# Substitutions in a minibinder against a bacterial GNAT family acetyltransferase

Target sequence: MNANILIRQFDAGNDTPSVTALWRAVLGYGAPHNEPAFVIEKKLEVHDGLFFVAECDGAVVGTVMAGYDGHRGWIYSLAVKSDVRGKGIGLRLVRHAEAALARAGCVKVNLQVVETNKGVVEFYRKAGYAVEPRISMGKLLKNERGQARSY

Starting binder: MKLTKKQLKNIQLGLKFMAEAIERGRERQAKIYFRSIAKQFGSKTKKEALEKLKELSKHPELTEEEKKRIELALKFFS

This is the structural model for those sequences.
Amino acid sequence: MNANILIRQFDAGNDTPSVTALWRAVLGYGAPHNEPAFVIEKKLEVHDGLFFVAECDGAVVGTVMAGYDGHRGWIYSLAVKSDVRGKGIGLRLVRHAEAALARAGCVKVNLQVVETNKGVVEFYRKAGYAVEPRISMGKLLKNERGQARSY
Amino acid sequence: MKLTKKQLKNIQLGLKFMAEAIERGRERQAKIYFRSIAKQFGSKTKKEALEKLKELSKHPELTEEEKKRIELALKFFS
Repeated sequence: MNANILIRQFDAGNDTPSVTALWRAVLGYGAPHNEPAFVIEKKLEVHDGLFFVAECDGAVVGTVMAGYDGHRGWIYSLAVKSDVRGKGIGLRLVRHAEAALARAGCVKVNLQVVETNKGVVEFYRKAGYAVEPRISMGKLLKNERGQARSY
Repeated sequence: MKLTKKQLKNIQLGLKFMAEAIERGRERQAKIYFRSIAKQFGSKTKKEALEKLKELSKHPELTEEEKKRIELALKFFS
């Protein structure tokens, strides 16, 4: 397995359908703002090169996104195909993203996990992340007409 | 035409998600998937990609649903 895994930057022309399929299978999408094509388009518009795929035998088997806002690094959209889990691919993707953030000058990486997803919490704990006593707060920004923003 | 197994799979997935986007009125998203399909053909223009899709629609390994998606692309992007 490890000899056949290549971690590289996402290529929109070649990877978009495969990543869409992966995200729908692994991450689930219940809201329009999480539509894979929209998420991909917006990430590419940031132009930070912090979108990576894991390739096995020419097929995309995993993704990770990272972002650096000048204060904190962020990891999100970590996904690994179910039939290749348990092979360390998720950790390799996280380490690749961490290295890229470190080269950009980031000294601390944050992420969010749905509280009830104990398996993902344990994965990140084993990867060296600590649960921090913080309240997560979010707000949907409105368009010019005062309506919630959507695709 | 001659496509690798990987290229054909990418086109089939692209057609699925492009058709979904068209059905939902998401033109920009549909264009993203169409461009991915065009890249698999090595096409430089929209016209070339549509011609390759029309040729592909005659391929015996495509399902009827996939042929309908090609017809939708030909209509939407022509």

All structures and binding outcomes here are computed predictions, and none comes from a laboratory measurement.

## Step 1: K6→Q

Binder K6, in helix 1, forms a salt bridge with target E55. Is the K6→Q variant predicted to be a worse binder than the template, meaning the best design so far?

No, it is predicted to bind better, and it becomes the template. Q6 gives up the salt bridge and rests against target G58 and A59. A neutral side chain may suit these small residues better than lysine does.

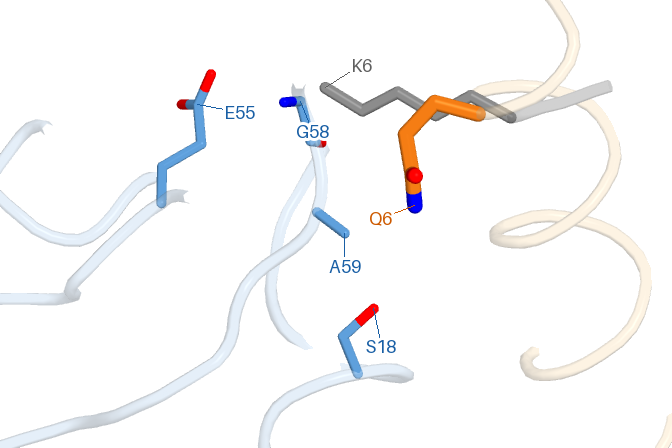
K6→Q near target E55, G58 and A59, with the old side chain gray, the new one orange and target residues blue. In every panel, a dashed line is a polar contact in that particular model; only those that persist from model to model count as bonds in the text.

## Step 2: F17→V

Binder F17, in helix 1, lies across target P17, T20, A21 and R24. Should we expect F17→V to boost binding?

No, expect a steep decline, so F17 stays. The variant cannot be placed reliably on the target. Valine is probably too short to cover the stretch of helix that the aromatic ring spans.

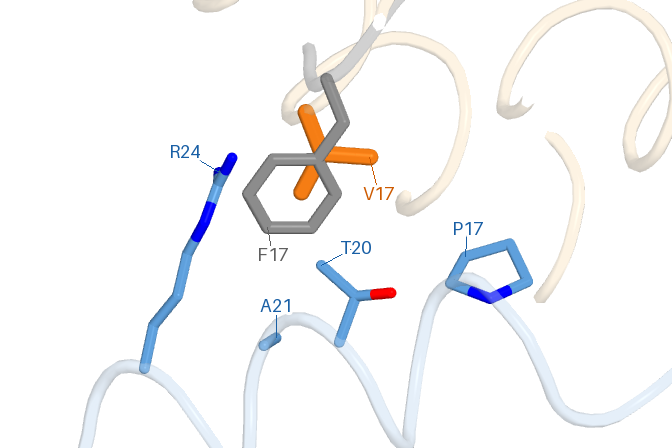
F17→V beside target P17, T20, A21 and R24.

## Step 3: Q29→E/K39→L

In binder helix 2, Q29 touches target E35 and F38, while K39 pairs with target D11 and meets G13. Is the Q29→E/K39→L variant modelled to bind more tightly or more loosely than the template?

More tightly, in the model, and both substitutions are carried forward. E29 remains against target E35 despite their like charges, and L39 nestles against target A12 and G13. Binder S36 trades its contact with target P17 for T16 and gains a hydrogen bond to the A12 backbone. Leucine plausibly suits this patch of small residues, but the paired change leaves the credit unassigned.

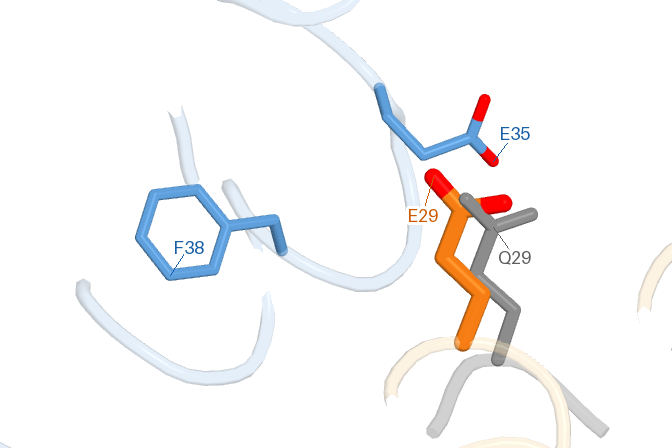
Q29→E beside target E35 and F38.

## Step 4: Q6→I

In the current template, binder Q6 only grazes target G58 and A59. Is the Q6→I variant predicted to be a stronger or weaker binder?

Neither: it is predicted to be about on par, and Q6 remains. I6 leans on target G58, but a more hydrophobic contact here seems to add little.

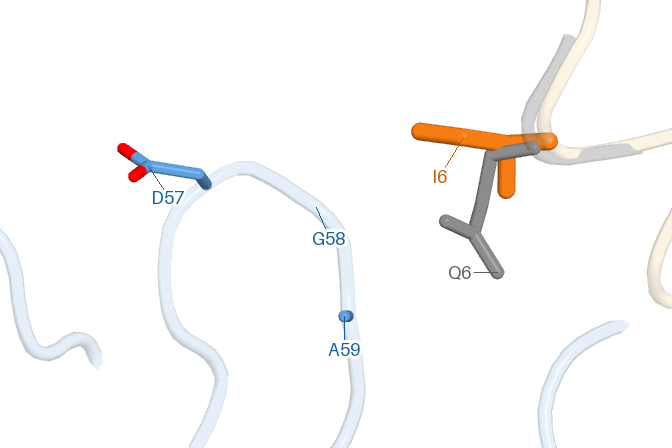
Q6→I near target D57, G58 and A59.

## Step 5: S36→W

Binder S36, in helix 2, hydrogen-bonds to the backbone of target A12 and G13 and touches T16. How does S36→W look for predicted binding?

Very poor: predicted binding deteriorates sharply, and S36 is kept. No dependable arrangement of the complex emerges. Serine sits close to the target backbone, where tryptophan probably has no room and cannot reproduce its hydrogen bonds.

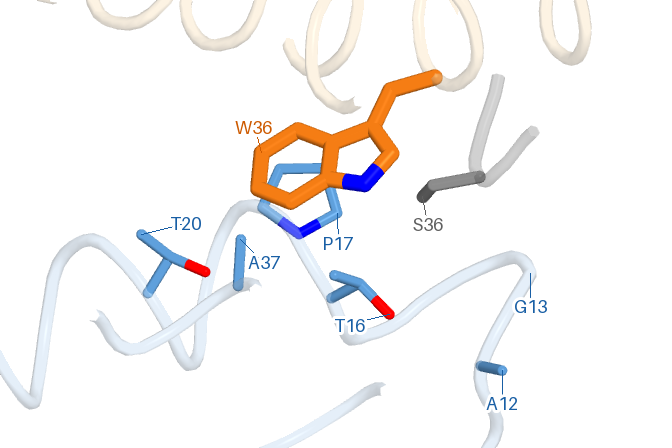
S36→W among target A12, G13, T16 and P17.

## Step 6: Q40→L

Binder Q40, in helix 2, hydrogen-bonds to target N14. Relative to the template, is the Q40→L variant computed to be a tighter or a looser binder?

Much tighter, by the computation, and it becomes the template. L40 loses the hydrogen bond and settles against target G13, while binder Q6 makes fuller contact with target A59. Glycine leaves the helix backbone exposed, and covering it with a nonpolar side chain may be worth more than a polar bond that competes with water.

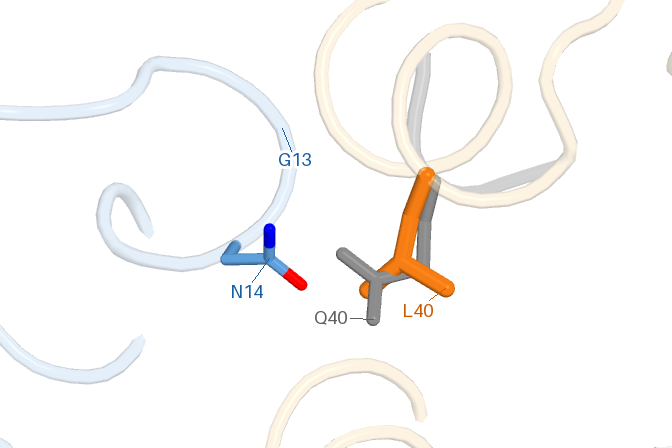
Q40→L beside target G13 and N14.

## Step 7: E20→D/L40→I

Binder E20, in helix 1, forms a salt bridge with target R24, and binder L40 covers target G13. Is predicted binding worse after E20→D/L40→I?

No, it is predicted to be about the same, so the template stands. The shorter D20 has no lasting target contact, I40 touches target G13 and N14, and binder S36 loses its bond to target A12. The salt bridge may be dispensable and isoleucine a fair replacement, although the two effects could also cancel.

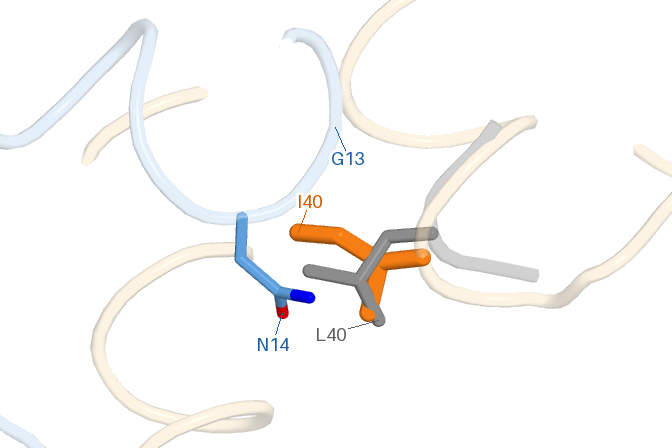
L40→I beside target G13 and N14.

## Step 8: I32→L

Binder I32, in helix 2, fits against target A37, F38 and E41. Should we expect I32→L to strengthen binding?

No, expect a decline, and I32 stays. L32 keeps target A37 and E41 but exchanges F38 for T16. Nearby, binder E29 shifts from target F38 to A37, and binder R28 loses a hydrogen bond to the backbone of target Y151. The isomers are equal in size, so isoleucine's branching close to the backbone probably gives the better fit against F38.

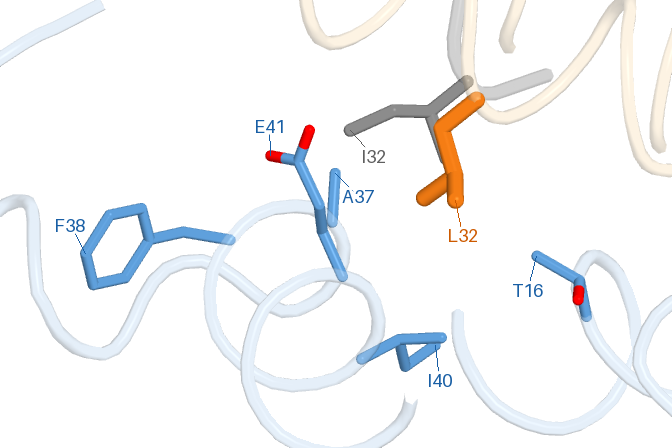
I32→L among target T16, A37, F38 and E41.

## Step 9: L56→V

Binder L56, in helix 3, makes no persistent contact with the target. Is the L56→V variant modelled to hold the target more tightly or more loosely?

Neither; modelled binding is about the same, and L56 remains. V56 also stays clear of the target, which likely explains the indifference.

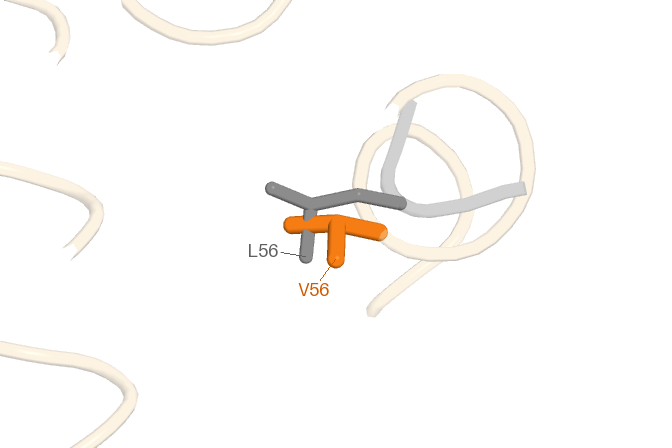
L56→V, with no target residue close enough to be drawn.

## Step 10: E29→L/L40→A

Binder E29 now forms a salt bridge with target R24 and lies against E35 and F38, while binder L40 covers target G13. Is the E29→L/L40→A variant predicted to be stronger or weaker than the template?

Weaker, in the prediction, and neither substitution is kept. L29 still meets target E35 and F38 but cannot pair with R24, and A40 only brushes target G13 and N14. Binder S36 loses its bond to target G13, while binder R35 gains a salt bridge with target E41. The missing charge, the reduced cover over G13, or both could be responsible.

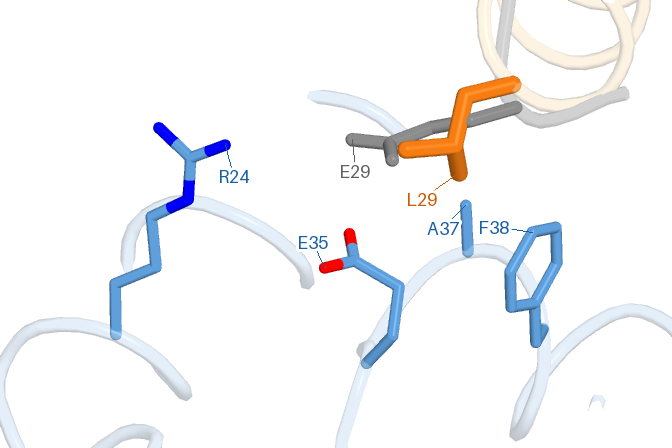
E29→L near target R24, E35 and F38.

## Step 11: G14→D

Binder G14, in helix 1, makes only faint contact with target P17. How does G14→D look for predicted binding?

Very poor: predicted binding falls steeply, so G14 is retained. The model finds no trustworthy placement for this variant. Glycine probably lets the two helices approach closely, whereas aspartate pushes bulk and charge toward a nonpolar proline ring.

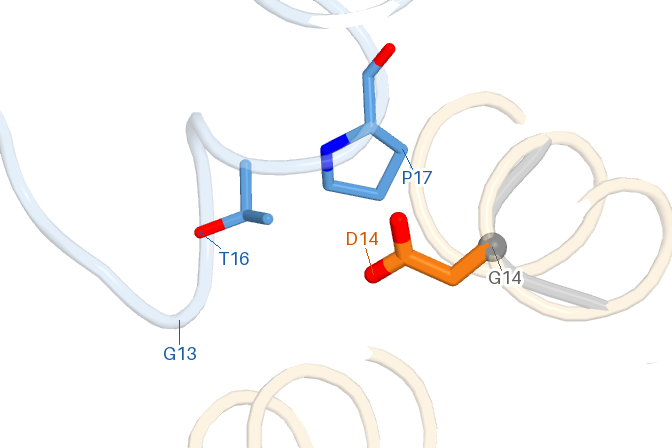
G14→D, laid onto the template's pose, near target G13, T16 and P17.

## Step 12: Q6→Y

Binder Q6 rests against target G58 and A59. Relative to the template, is the Q6→Y variant computed to be tighter or looser?

Neither; computed affinity roughly matches, and Q6 stays. Y6 keeps both neighbors, reaches target N14, and hydrogen-bonds to its backbone and to D15. Binder N10 gains contacts with target N14, P17 and S18, while binder S36 loses its bond to target G13. Since glutamine, isoleucine and tyrosine fare alike, the gain in step 1 may owe more to removing lysine than to any particular contact.

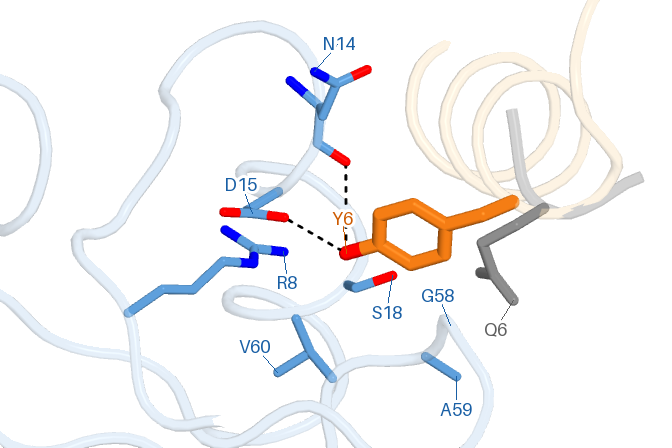
Q6→Y near target N14, D15, G58 and A59.

## Step 13: E20→W

Binder E20 pairs with target R24. Is the binder predicted to be worse after E20→W?

Yes, it is predicted to bind far worse, and E20 is kept. W20 finds no stable target contact. Binder R28 loses its bond to target Y151, and binder R35 gains a salt bridge with target E41. The E20 salt bridge also vanished in step 7 without evident cost, so tryptophan's bulk or lack of charge may matter, but the contacts do not explain so large a drop.

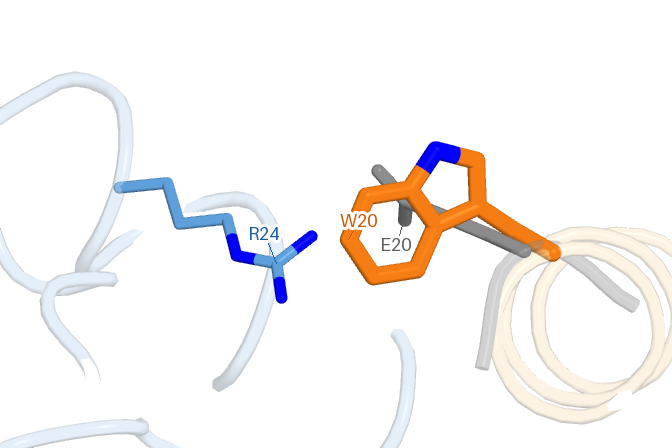
E20→W near target R24.

## Step 14: Y33→F

Binder Y33, in helix 2, sits against target T16, T20 and A37, and hydrogen-bonds to T20. Should we expect Y33→F to improve binding?

No, expect essentially no change; Y33 remains. F33 touches the same target residues without the hydrogen bond, suggesting that the ring matters more than the hydroxyl. Binder F17 and E20 both lose contact with target R24, at no apparent cost.

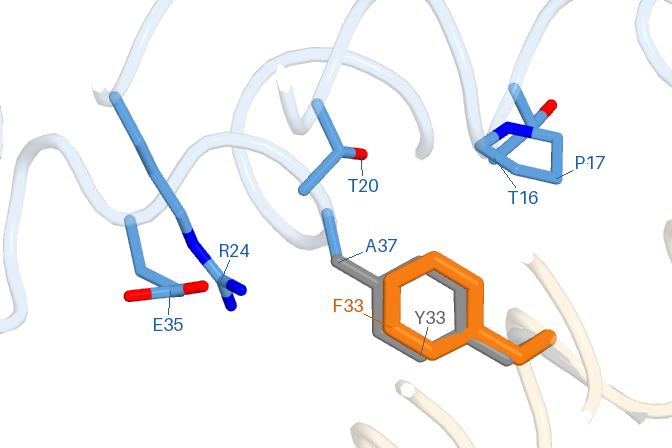
Y33→F among target T16, T20 and A37.

## Step 15: E29→H

Binder E29 pairs with target R24 and touches E35 and F38. Is the E29→H variant modelled to bind more tightly or more loosely than the template?

More loosely, in the model, so E29 stays. H29 meets target E35 and A37, with no salt bridge to R24. Both it and binder I32 lose target F38, while binder R28 exchanges its bond to target Y151 for a salt bridge with E45. Together with step 10, this suggests that an acidic side chain is useful here, even next to target E35.

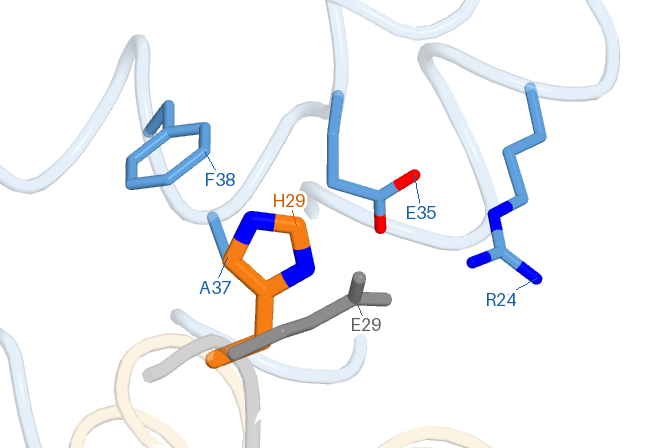
E29→H near target R24, E35, A37 and F38.

## Step 16: R28→G

Binder R28, in helix 2, lies against target F38 and Y151, hydrogen-bonds to the Y151 backbone and forms a salt bridge with E41, close to the like-charged K42. Is the R28→G variant predicted to be a stronger or weaker binder?

Neither: it is predicted to be about on par, and the template is unchanged. G28 merely skims target F38, and binder R35 takes up a salt bridge with target E41. That replacement, and relief from repulsion by target K42, may offset the losses. The result also makes the lost Y151 bond an unlikely cause of the earlier declines.

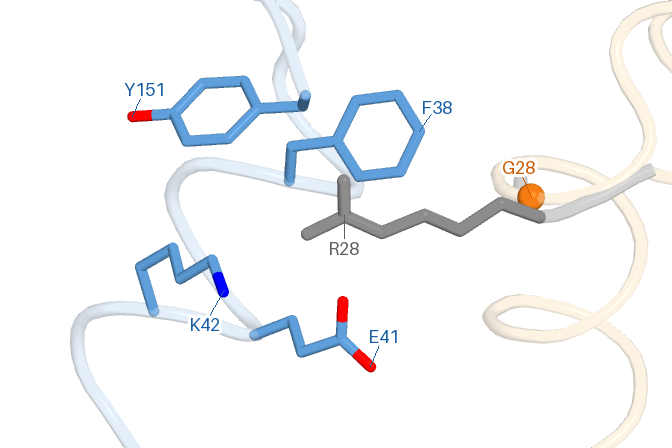
R28→G near target F38, E41, K42 and Y151.

## Step 17: F17→V

Binder F17 still spans target P17, T20, A21 and R24, but the template has changed at positions 29, 39 and 40 since step 2. How does F17→V look for predicted binding now?

Poor: predicted binding deteriorates, though less severely than before, and F17 is kept. V17 hardly reaches target P17. Binder Y33 picks up target P17 and binder R35 pairs with target E41, but binder N10, E20 and E29 lose their respective contacts with target S18, R24 and E35. The improved helix 2 may now hold the complex in place without making up for the missing ring.

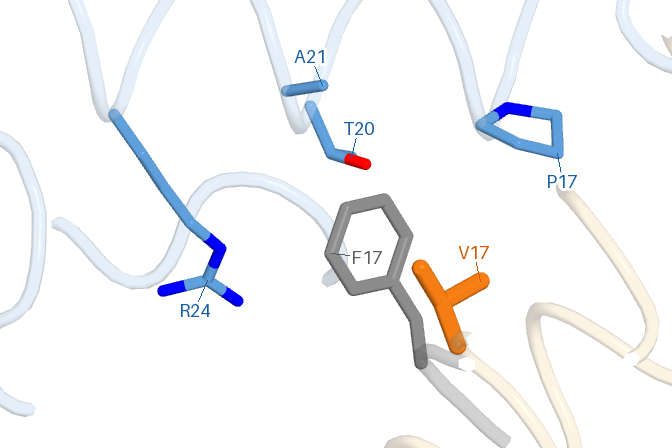
F17→V beside target P17, T20, A21 and R24.

## Step 18: Y33→D/S36→N

Binder Y33 covers target T16, T20 and A37 and hydrogen-bonds to T20, while binder S36 bonds to the backbone of target A12 and G13. Relative to the template, is the Y33→D/S36→N variant computed to be tighter or looser?

Far looser, by the computation, and neither substitution is kept. The variant has no reliable docked position. Aspartate puts a charge where a ring lay, and asparagine may crowd the space that serine fits. Either could be enough.

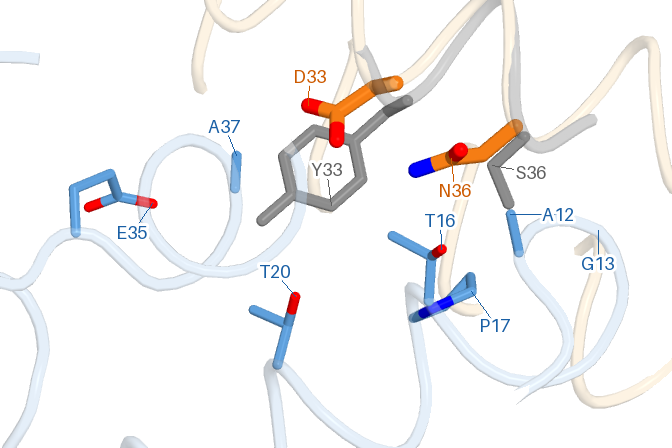
Y33→D/S36→N, laid onto the template's pose, near target A12, G13, T16, T20 and A37.

## The resulting design

The best design is the template from step 6, carrying K6→Q/Q29→E/K39→L/Q40→L. It is predicted to bind far better than the starting binder, with a confidently modelled interface.

Final binder: MKLTKQQLKNIQLGLKFMAEAIERGREREAKIYFRSIALLFGSKTKKEALEKLKELSKHPELTEEEKKRIELALKFFS

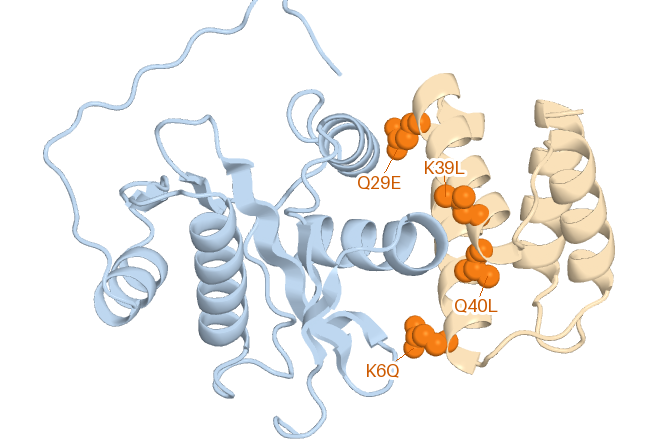
The whole final complex, with the target pale blue, the binder pale orange and side chains that differ from the start as orange spheres.

## What this target wants from a binder

The predictions favor close, largely nonpolar cover of the target's helical surface from A12 to R24 and around A37 and F38. On the binder, that means phenylalanine at 17, an aromatic ring at 33, isoleucine at 32 and a sizeable aliphatic side chain at 40, where leucine brings the largest predicted gain. Leucine at 39 fits this picture, though it is never tested alone.

Where the partners come closest, the predictions favor small binder residues: glycine at 14 and serine at 36. They also favor glutamate at 29 and an acidic residue at 20, both near target R24. Binder position 6 accepts varied neutral side chains, and the substitutions tried at 28 and 56 make little difference.

The predictions argue against shrinking binder F17, placing aspartate at 14 or tryptophan at 20 or 36, and swapping I32 for leucine or E29 for histidine. The pairs E29→L/L40→A and Y33→D/S36→N are also disfavored. Throughout, a good fit seems to matter more to predicted binding than extra hydrogen bonds or salt bridges.